Student: The target is a galectin from Unionidae, possibly a single domain of it: MSRHKKPSVPFHKHLSLHGIDNIIIKGKVLHGGDRFNIWLQRGDGSDPEHVALVFDVRFSYGSDRNLIVCNDRKGGKWGSEERNANAFPFTYGEKFKMTIELHKDEYKIKVGEHHIKEFHHRMPVHDVDTLRVDGKVELEEVKIETILD

The starting design is an 87-residue minibinder: MITARDGTSITREELRQALRAMGYPLDKERDAGLTPEEFARLSAEERYEIARPFPRPIRRLQRILDRLADEFDEDTDDVIERLLREQ

Structure prediction before any mutation:
């Protein structure tokens, strides 16, 4: 569990996930930015060899426009991209609240109260030790909660 | 008892239960349990099973951390570090 108020970007935070965690990211999309991204990875580098999930929000990147791309990386090799998010809920200059819910079989990603994407686990959750946020985004708050009911 | 300015509180026993369940290092003589290294080697499911019996202590820890972080204008990591030194 942790909370960070107005952290700088790039943001890095060591994680010890319990398989029942929510990662809450409140931020604001910078005007005119090309993309921002959220990483669940092993190691604190900017070019990690092992990524359990990257959630890449592309306003304009290569030929991609207003597209969310999710993937994993194993031993430096990218897996198969998933481009099938239910919506693109990000708008320049607007605040957002994103929640990445850790479930047994998948990550469930919400923006506001809307379900946006499910990403089935491709590697063990216990291999994830770092949350990273990078790109054209301003952060208001990053919080990790363990959810028990 | 640890109490925030707004009256939010946690008992010292609840604090120890929650910190232990979350894998923080505690006083070995009083708070026997897994070492940080042993906890780090657990799967996420195993970590969940350790935390599952303590939903109230863990919720109270999360609340008191938020309140103390606000009071001292700190991140919760700094508050946890200070609480651990006081254990």
């Amino acid at each position: 569990m942790s909370r960070h108020k107005k952290p700088s970007v790039p943001f890095h935070k060591h994680l010890s996930l319990h398989g029942i965690d929510n990662i809450i990211i409140k931020g604001k999309v910078l005007h005119g930015g090309d993309r921002f991204n959220i990483w669940l990875q092993r190691g604190d580098g900017s070019d990690p060899e092992h990524v359990a999930l990257v959630f890449d929000v592309r306003f304009s990147y290569g030929s991609d426009r207003n597209l969310i791309v999710c993937n994993d990386r194993k031993g430096g090799k990218w897996g198969s991209e998933e481009r099938n998010a239910n919506a693109f809920p990000f708008t320049y200059g607007e605040k957002f609240k994103m929640t990445i819910e850790l479930h047994k079989d998948e990550y469930k990603i919400k923006v506001g109260e809307h379900h946006i994407k499910e990403f089935h686990h491709r590697m063990p959750v216990h291999d994830v030790d770092t949350l990273r946020v990078d790109g054209k985004v301003e952060l208001e708050e990053v919080k990790i909660e363990t959810i028990l009911d | 008892m640890i109490t925030a300015r707004d009256g939010t509180s946690i008992t010292r026993e609840e604090l120890r239960q929650a910190l232990r369940a979350m894998g923080y290092p505690l006083d070995k003589e009083r708070d026997a349990g897994l070492t940080p290294e042993e906890f780090a080697r657990l799967s996420a499911e195993e970590r969940y099973e350790i935390a599952r019996p303590f939903p109230r202590p863990i919720r109270r820890l999360q609340r008191i951390l938020d309140r103390l972080a606000d009071e001292f204008d700190e991140d919760t990591d700094d508050v946890i570090e200070r609480l651990l030194r006081e254990q």

Where do they meet?

Tutor: Along the target's N-terminal strand from Met1 to Lys5, the stretch from Lys13 to Ile20, the helical Val125 and His126, and the C-terminal run from Lys143 to Asp149. All structures and binding outcomes here are computed, not measured. Each design alters the binder and is compared with the best so far, the incumbent.

Student: Is the design with Leu42Tyr and Glu45Trp predicted to bind worse than the start?

Tutor: Yes, worse. In the binder, loop residue Leu42 only grazes target His126, and Glu45 in helix 3 has no steady partner. With both aromatics the complex cannot be modelled reliably, so the cause is unclear.

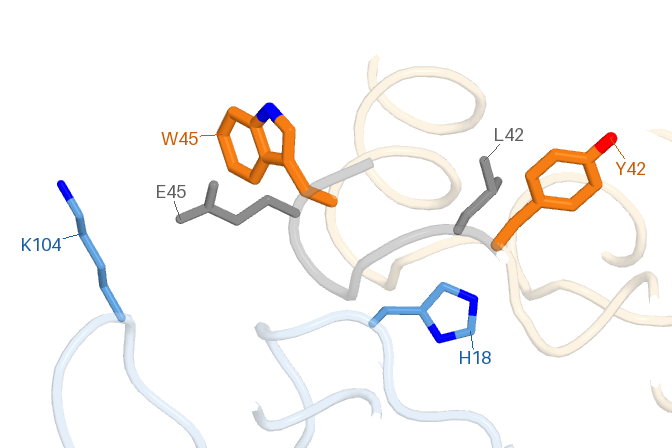
Leu42Tyr and Glu45Trp overlaid on the earlier pose near target His18 and Lys104, with old side chains gray, new ones orange and target residues blue. These views use one predicted model apiece and draw its polar contacts as dashes; the description keeps to bonds found in a majority of the models.

Student: Briefly, Ala44Pro and binding?

Tutor: No appreciable predicted effect. Ala44 in helix 3 rests against target Val125, and proline also reaches His18 and His126. Elsewhere, binder Asp75 loses a hydrogen bond to target His4. The start remains the incumbent.

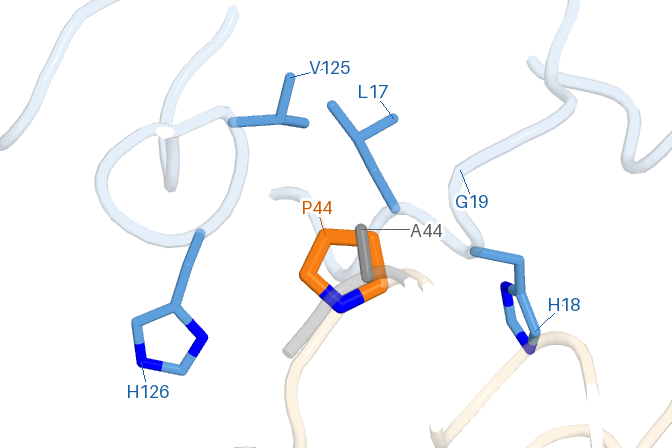
Ala44Pro beside target His18, Val125 and His126.

Student: Would Met22Pro with Ile58Tyr be preferred over the incumbent?

Tutor: No, the incumbent is predicted to bind better. Its Met22 in helix 1 lies against target Met1 and His18, and its Ile58 in helix 4 against Leu148. The new design has no dependable pose. Proline might disturb its helix, or tyrosine crowd the interface.

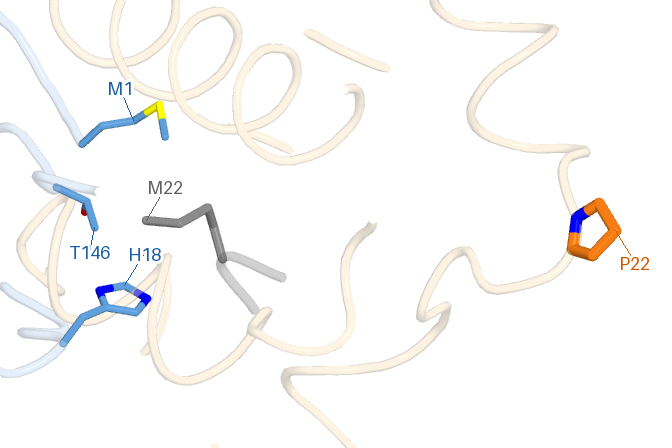
Met22Pro overlaid on the earlier pose near target Met1, His18 and Thr146.

Student: Is binding preserved with Tyr48Leu and Leu61Met?

Tutor: Yes, essentially preserved in the prediction, and the incumbent stays. Position 48 in helix 3 keeps target Ile20 but loses Leu148, while position 61 in helix 4 lets go of target Met1. Those contacts seem dispensable here.

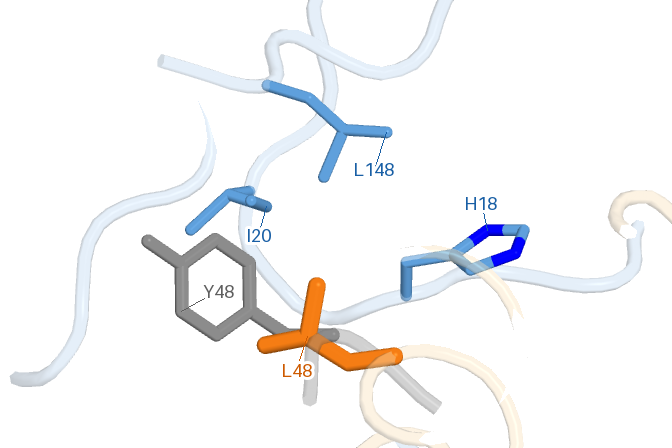
Tyr48Leu among target His18, Ile20 and Leu148.

Student: Is the design with Ala40Ser and Asp66Glu worse at binding?

Tutor: No, it is predicted to be better and becomes the incumbent. Position 40 in helix 2 has no steady contact either way. In helix 4, Glu66 keeps aspartate's backbone hydrogen bond and packing with target Arg3 and its salt bridge to Lys143. However, it loses the Arg3 salt bridge and approaches the like-charged Glu145, so the contacts don't explain the gain.

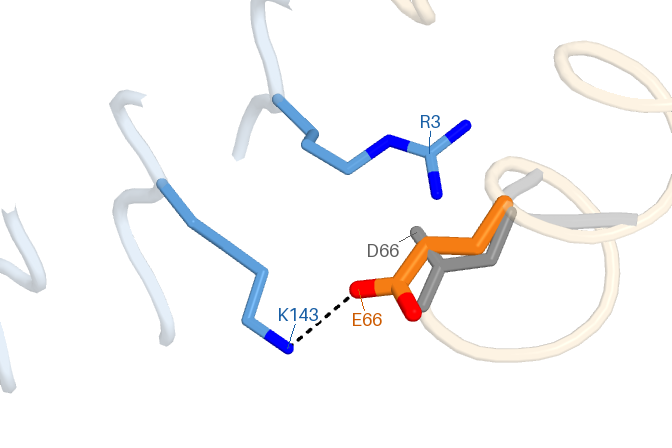
Asp66Glu with target Arg3 and Lys143.

Student: What do Met22Tyr and Ala44Thr do to binding?

Tutor: They impair it greatly, by prediction. The incumbent's Met22 touches target Met1, His18 and Thr146, and its Ala44 touches Val125. No trustworthy pose emerges for the pair, so neither substitution can be singled out.

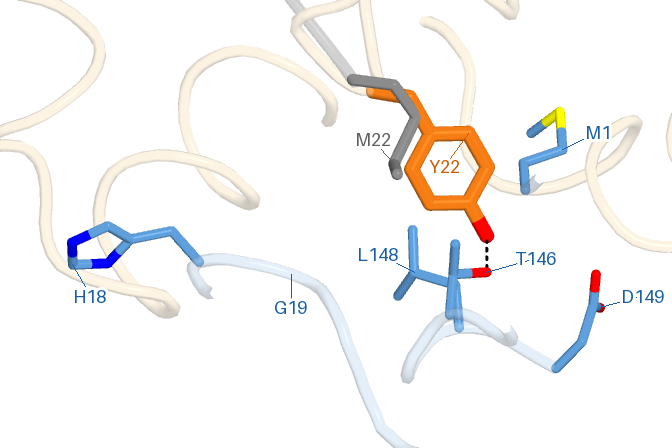
Met22Tyr near target Met1, His18 and Thr146.

Student: Would Met22Tyr with Pro55Ala be preferred?

Tutor: Yes, it is predicted to bind far better and becomes the incumbent. Tyr22 sits against target Met1, Ser16 and His18. It hydrogen-bonds to the Met1 backbone and Thr146, and through its own backbone to His18. A ring bearing a hydroxyl plausibly suits this partly polar patch better than methionine. Ala55 in helix 4 keeps proline's contact with target Leu148, but may also change the helix, so credit can't be divided.

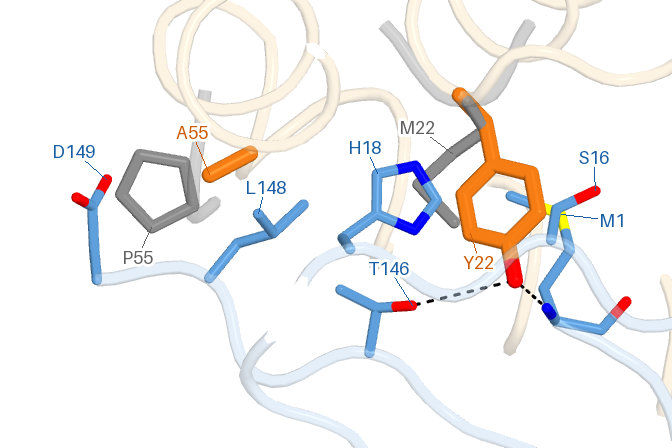
Met22Tyr and Pro55Ala with target Met1, Ser16, His18, Thr146 and Leu148.

Student: Does binding hold up with Glu66Ala?

Tutor: No, predicted binding is reduced. Alanine gives up glutamate's contacts with target Arg3 and its salt bridge to Lys143. Binder Asp73 gains a salt bridge to target Lys5, apparently too little compensation. An acid seems to suit this basic patch.

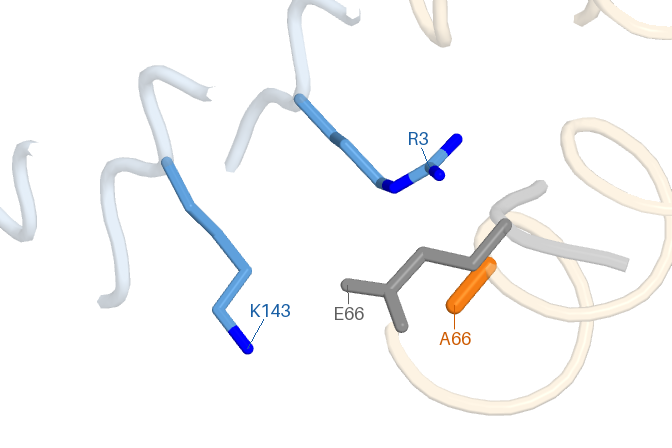
Glu66Ala beside target Arg3 and Lys143.

Student: Is the design with Tyr22Val and Glu66Asp worse at binding?

Tutor: Yes, far worse in the prediction. Valine still touches target Met1 and His18 but has none of tyrosine's hydrogen bonds. Asp66 forms salt bridges with target Arg3 and Lys143, though close to Glu145. I suspect the lost tyrosine, but both substitutions could contribute.

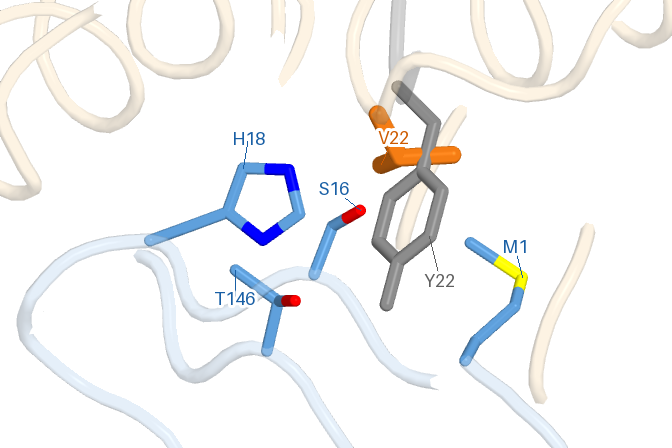
Tyr22Val with target Met1, Ser16, His18 and Thr146.

Student: Briefly, Ala44Thr alone and binding?

Tutor: It improves predicted binding and is carried forward. Where alanine meets only target Val125, threonine also fits against His18, Gly19 and His126, probably filling the space better. The incumbent now holds both Tyr22 and Thr44, the pair that fares so badly alongside Pro55, so context seems to matter.

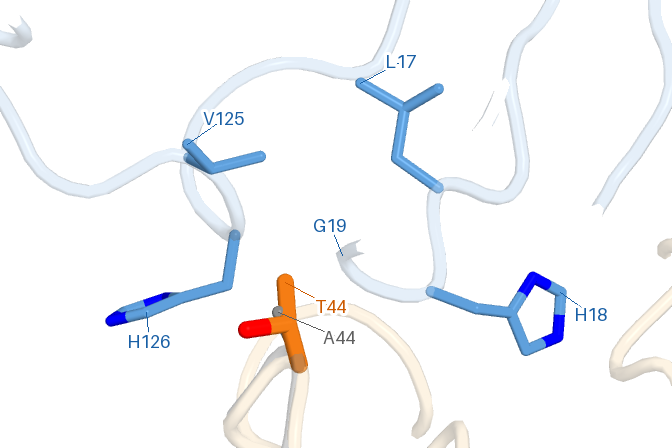
Ala44Thr among target His18, Gly19, Val125 and His126.

Student: Would Arg47Lys be preferred?

Tutor: No, the incumbent is predicted to bind far better. Its Arg47 in helix 3 hydrogen-bonds to the backbones of target Leu17 and His126 and leans on His18 and His126. Lysine retains only the His18 contact, and binder contacts with target Ser16 and His14 also go. The charge is unchanged, so arginine's broad guanidinium group is probably what counts.

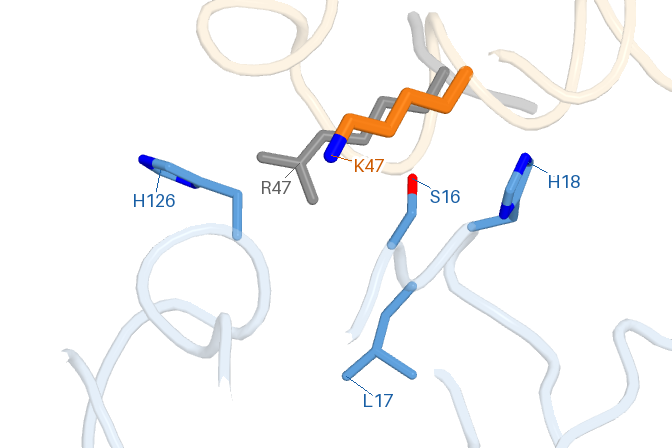
Arg47Lys with target Ser16, Leu17, His18 and His126.

Student: Is binding preserved with Ser40Pro?

Tutor: Yes, the prediction is essentially unchanged, and Ser40 stays. Serine brushes target Arg42 and His126, and proline only His126, as fits a peripheral position.

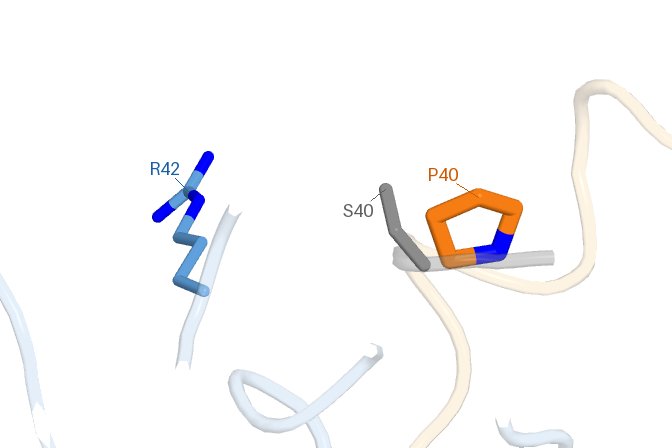
Ser40Pro near target Arg42.

Student: Is the design with Thr44Pro and Ala55Pro worse at binding?

Tutor: Yes, it is predicted to be far worse. Pro44 loses target Gly19, while Pro55 still touches Leu148. Binder Tyr22 also loses its hydrogen bonds to the Met1 backbone and His18. The prolines may shift how the helices sit, though their effects aren't separated.

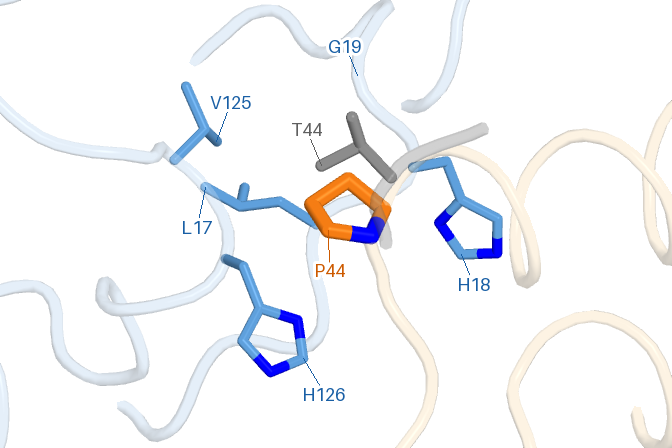
Thr44Pro with target His18, Gly19, Val125 and His126.

Student: And the effect of Leu42Tyr with Tyr48Asp?

Tutor: They impair predicted binding. Position 42 skims target His126 either way. Tyr48 rests on target Leu148, which aspartate hardly reaches. Since leucine is tolerated at 48 in an earlier design, a charge beside this hydrophobic patch may be the trouble, although Tyr42 could share the blame.

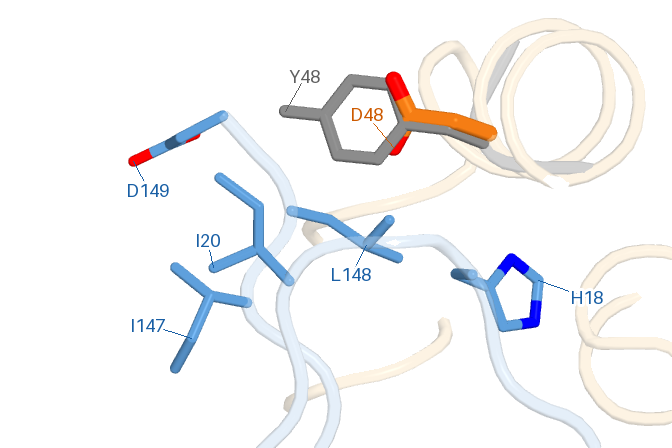
Tyr48Asp near target His18, Ile20 and Leu148.

Student: Would Tyr22Ser with Thr44Ser be preferred?

Tutor: No, the incumbent is far ahead in predicted binding. Ser22 makes only glancing contact with target Met1, Ser16 and His18 and loses tyrosine's hydrogen bonds. Ser44 is similarly loose against target Gly19, Val125 and His126. Hydroxyls apparently achieve little without the bulk to place them.

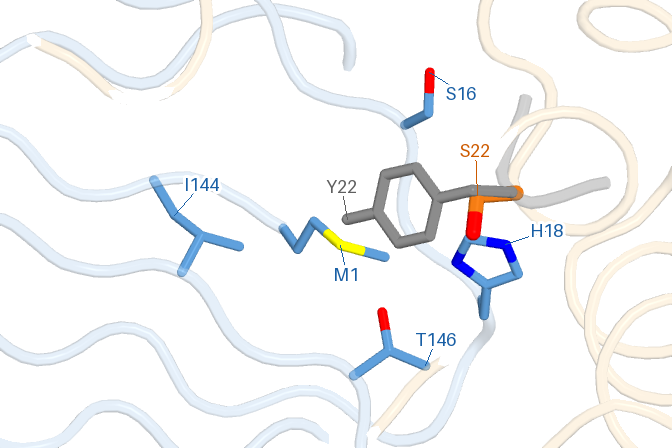
Tyr22Ser with target Met1, Ser16, His18 and Thr146.

Student: Is binding preserved with Tyr24Phe and Ser43Arg?

Tutor: No, it is sharply reduced in the prediction. Both are binder loop positions, with Tyr24 just brushing target Ser16 and Ser43 brushing His126. The new complex has no reliable pose, and such light contacts don't explain the drop.

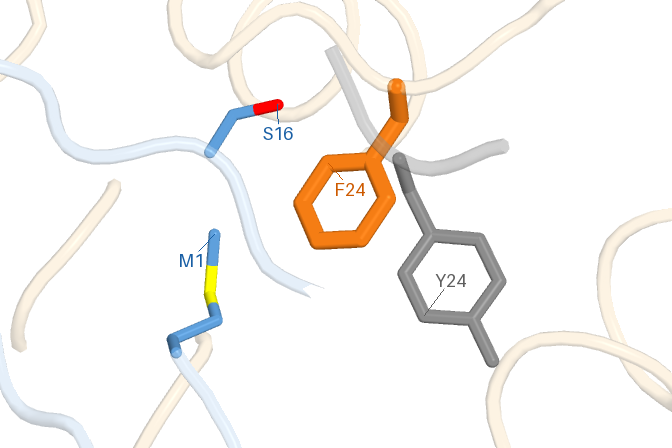
Tyr24Phe near target Met1 and Ser16.

Student: Is the Ala55Leu design worse at binding?

Tutor: Yes, the prediction is worse. Leucine keeps target Leu148 and adds Ile20, but binder Tyr22 loses its hydrogen bond to Thr146, Thr44 loses Gly19, and Tyr48 loses Leu148. The extra bulk seems to displace useful contacts.

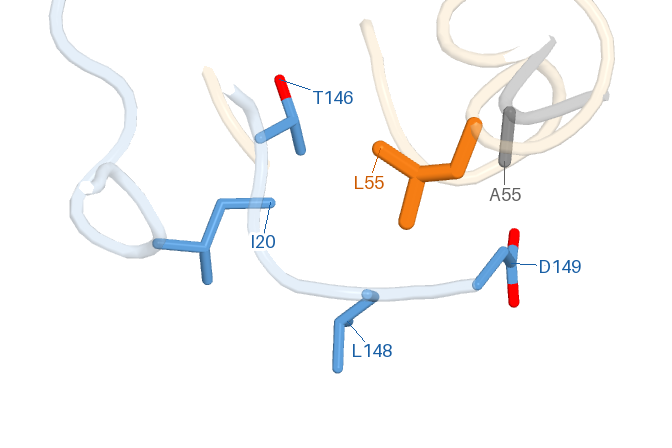
Ala55Leu among target Ile20, Thr146, Leu148 and Asp149.

Student: Which design is best overall?

Tutor: The one carrying Met22Tyr, Ala40Ser, Ala44Thr, Pro55Ala and Asp66Glu. It is predicted to bind far better than the start, with a confidently modelled interface: MITARDGTSITREELRQALRAYGYPLDKERDAGLTPEEFSRLSTEERYEIARPFARPIRRLQRILERLADEFDEDTDDVIERLLREQ

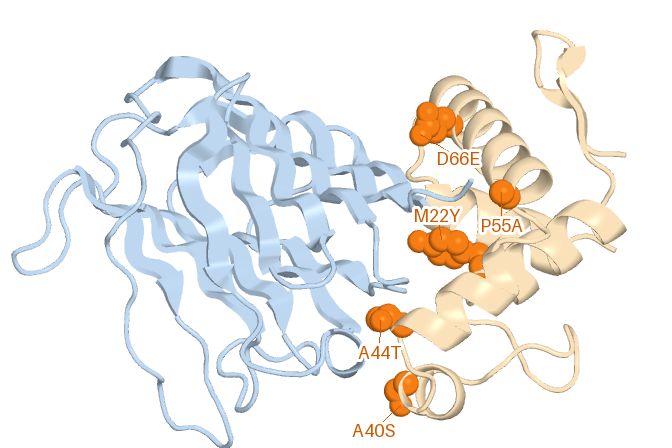
The final complex, with the target pale blue, the binder pale orange and side chains that differ from the start as orange spheres.

Student: So what does this target want from a binder?

Tutor: The predictions favor tyrosine at binder position 22, spanning target Met1, His18 and Thr146, together with a small alanine at 55 beside Leu148. In that setting they favor threonine at 44 against His18, Gly19, Val125 and His126, and arginine at 47 to reach the target backbone. Binder Tyr48 and Ile58 give Leu148 hydrophobic company.

The target's basic patch suits acids: binder Glu66 pairs with Lys143, and Asp70 and Asp77, though never varied, pair with Arg3, Lys5 and Lys13.

The predictions argue against lysine at 47, leucine at 55 and alanine at 66. Less certainly, because they come with other substitutions, they also disfavor small residues at 22, aspartate at 48 and prolines at both 44 and 55.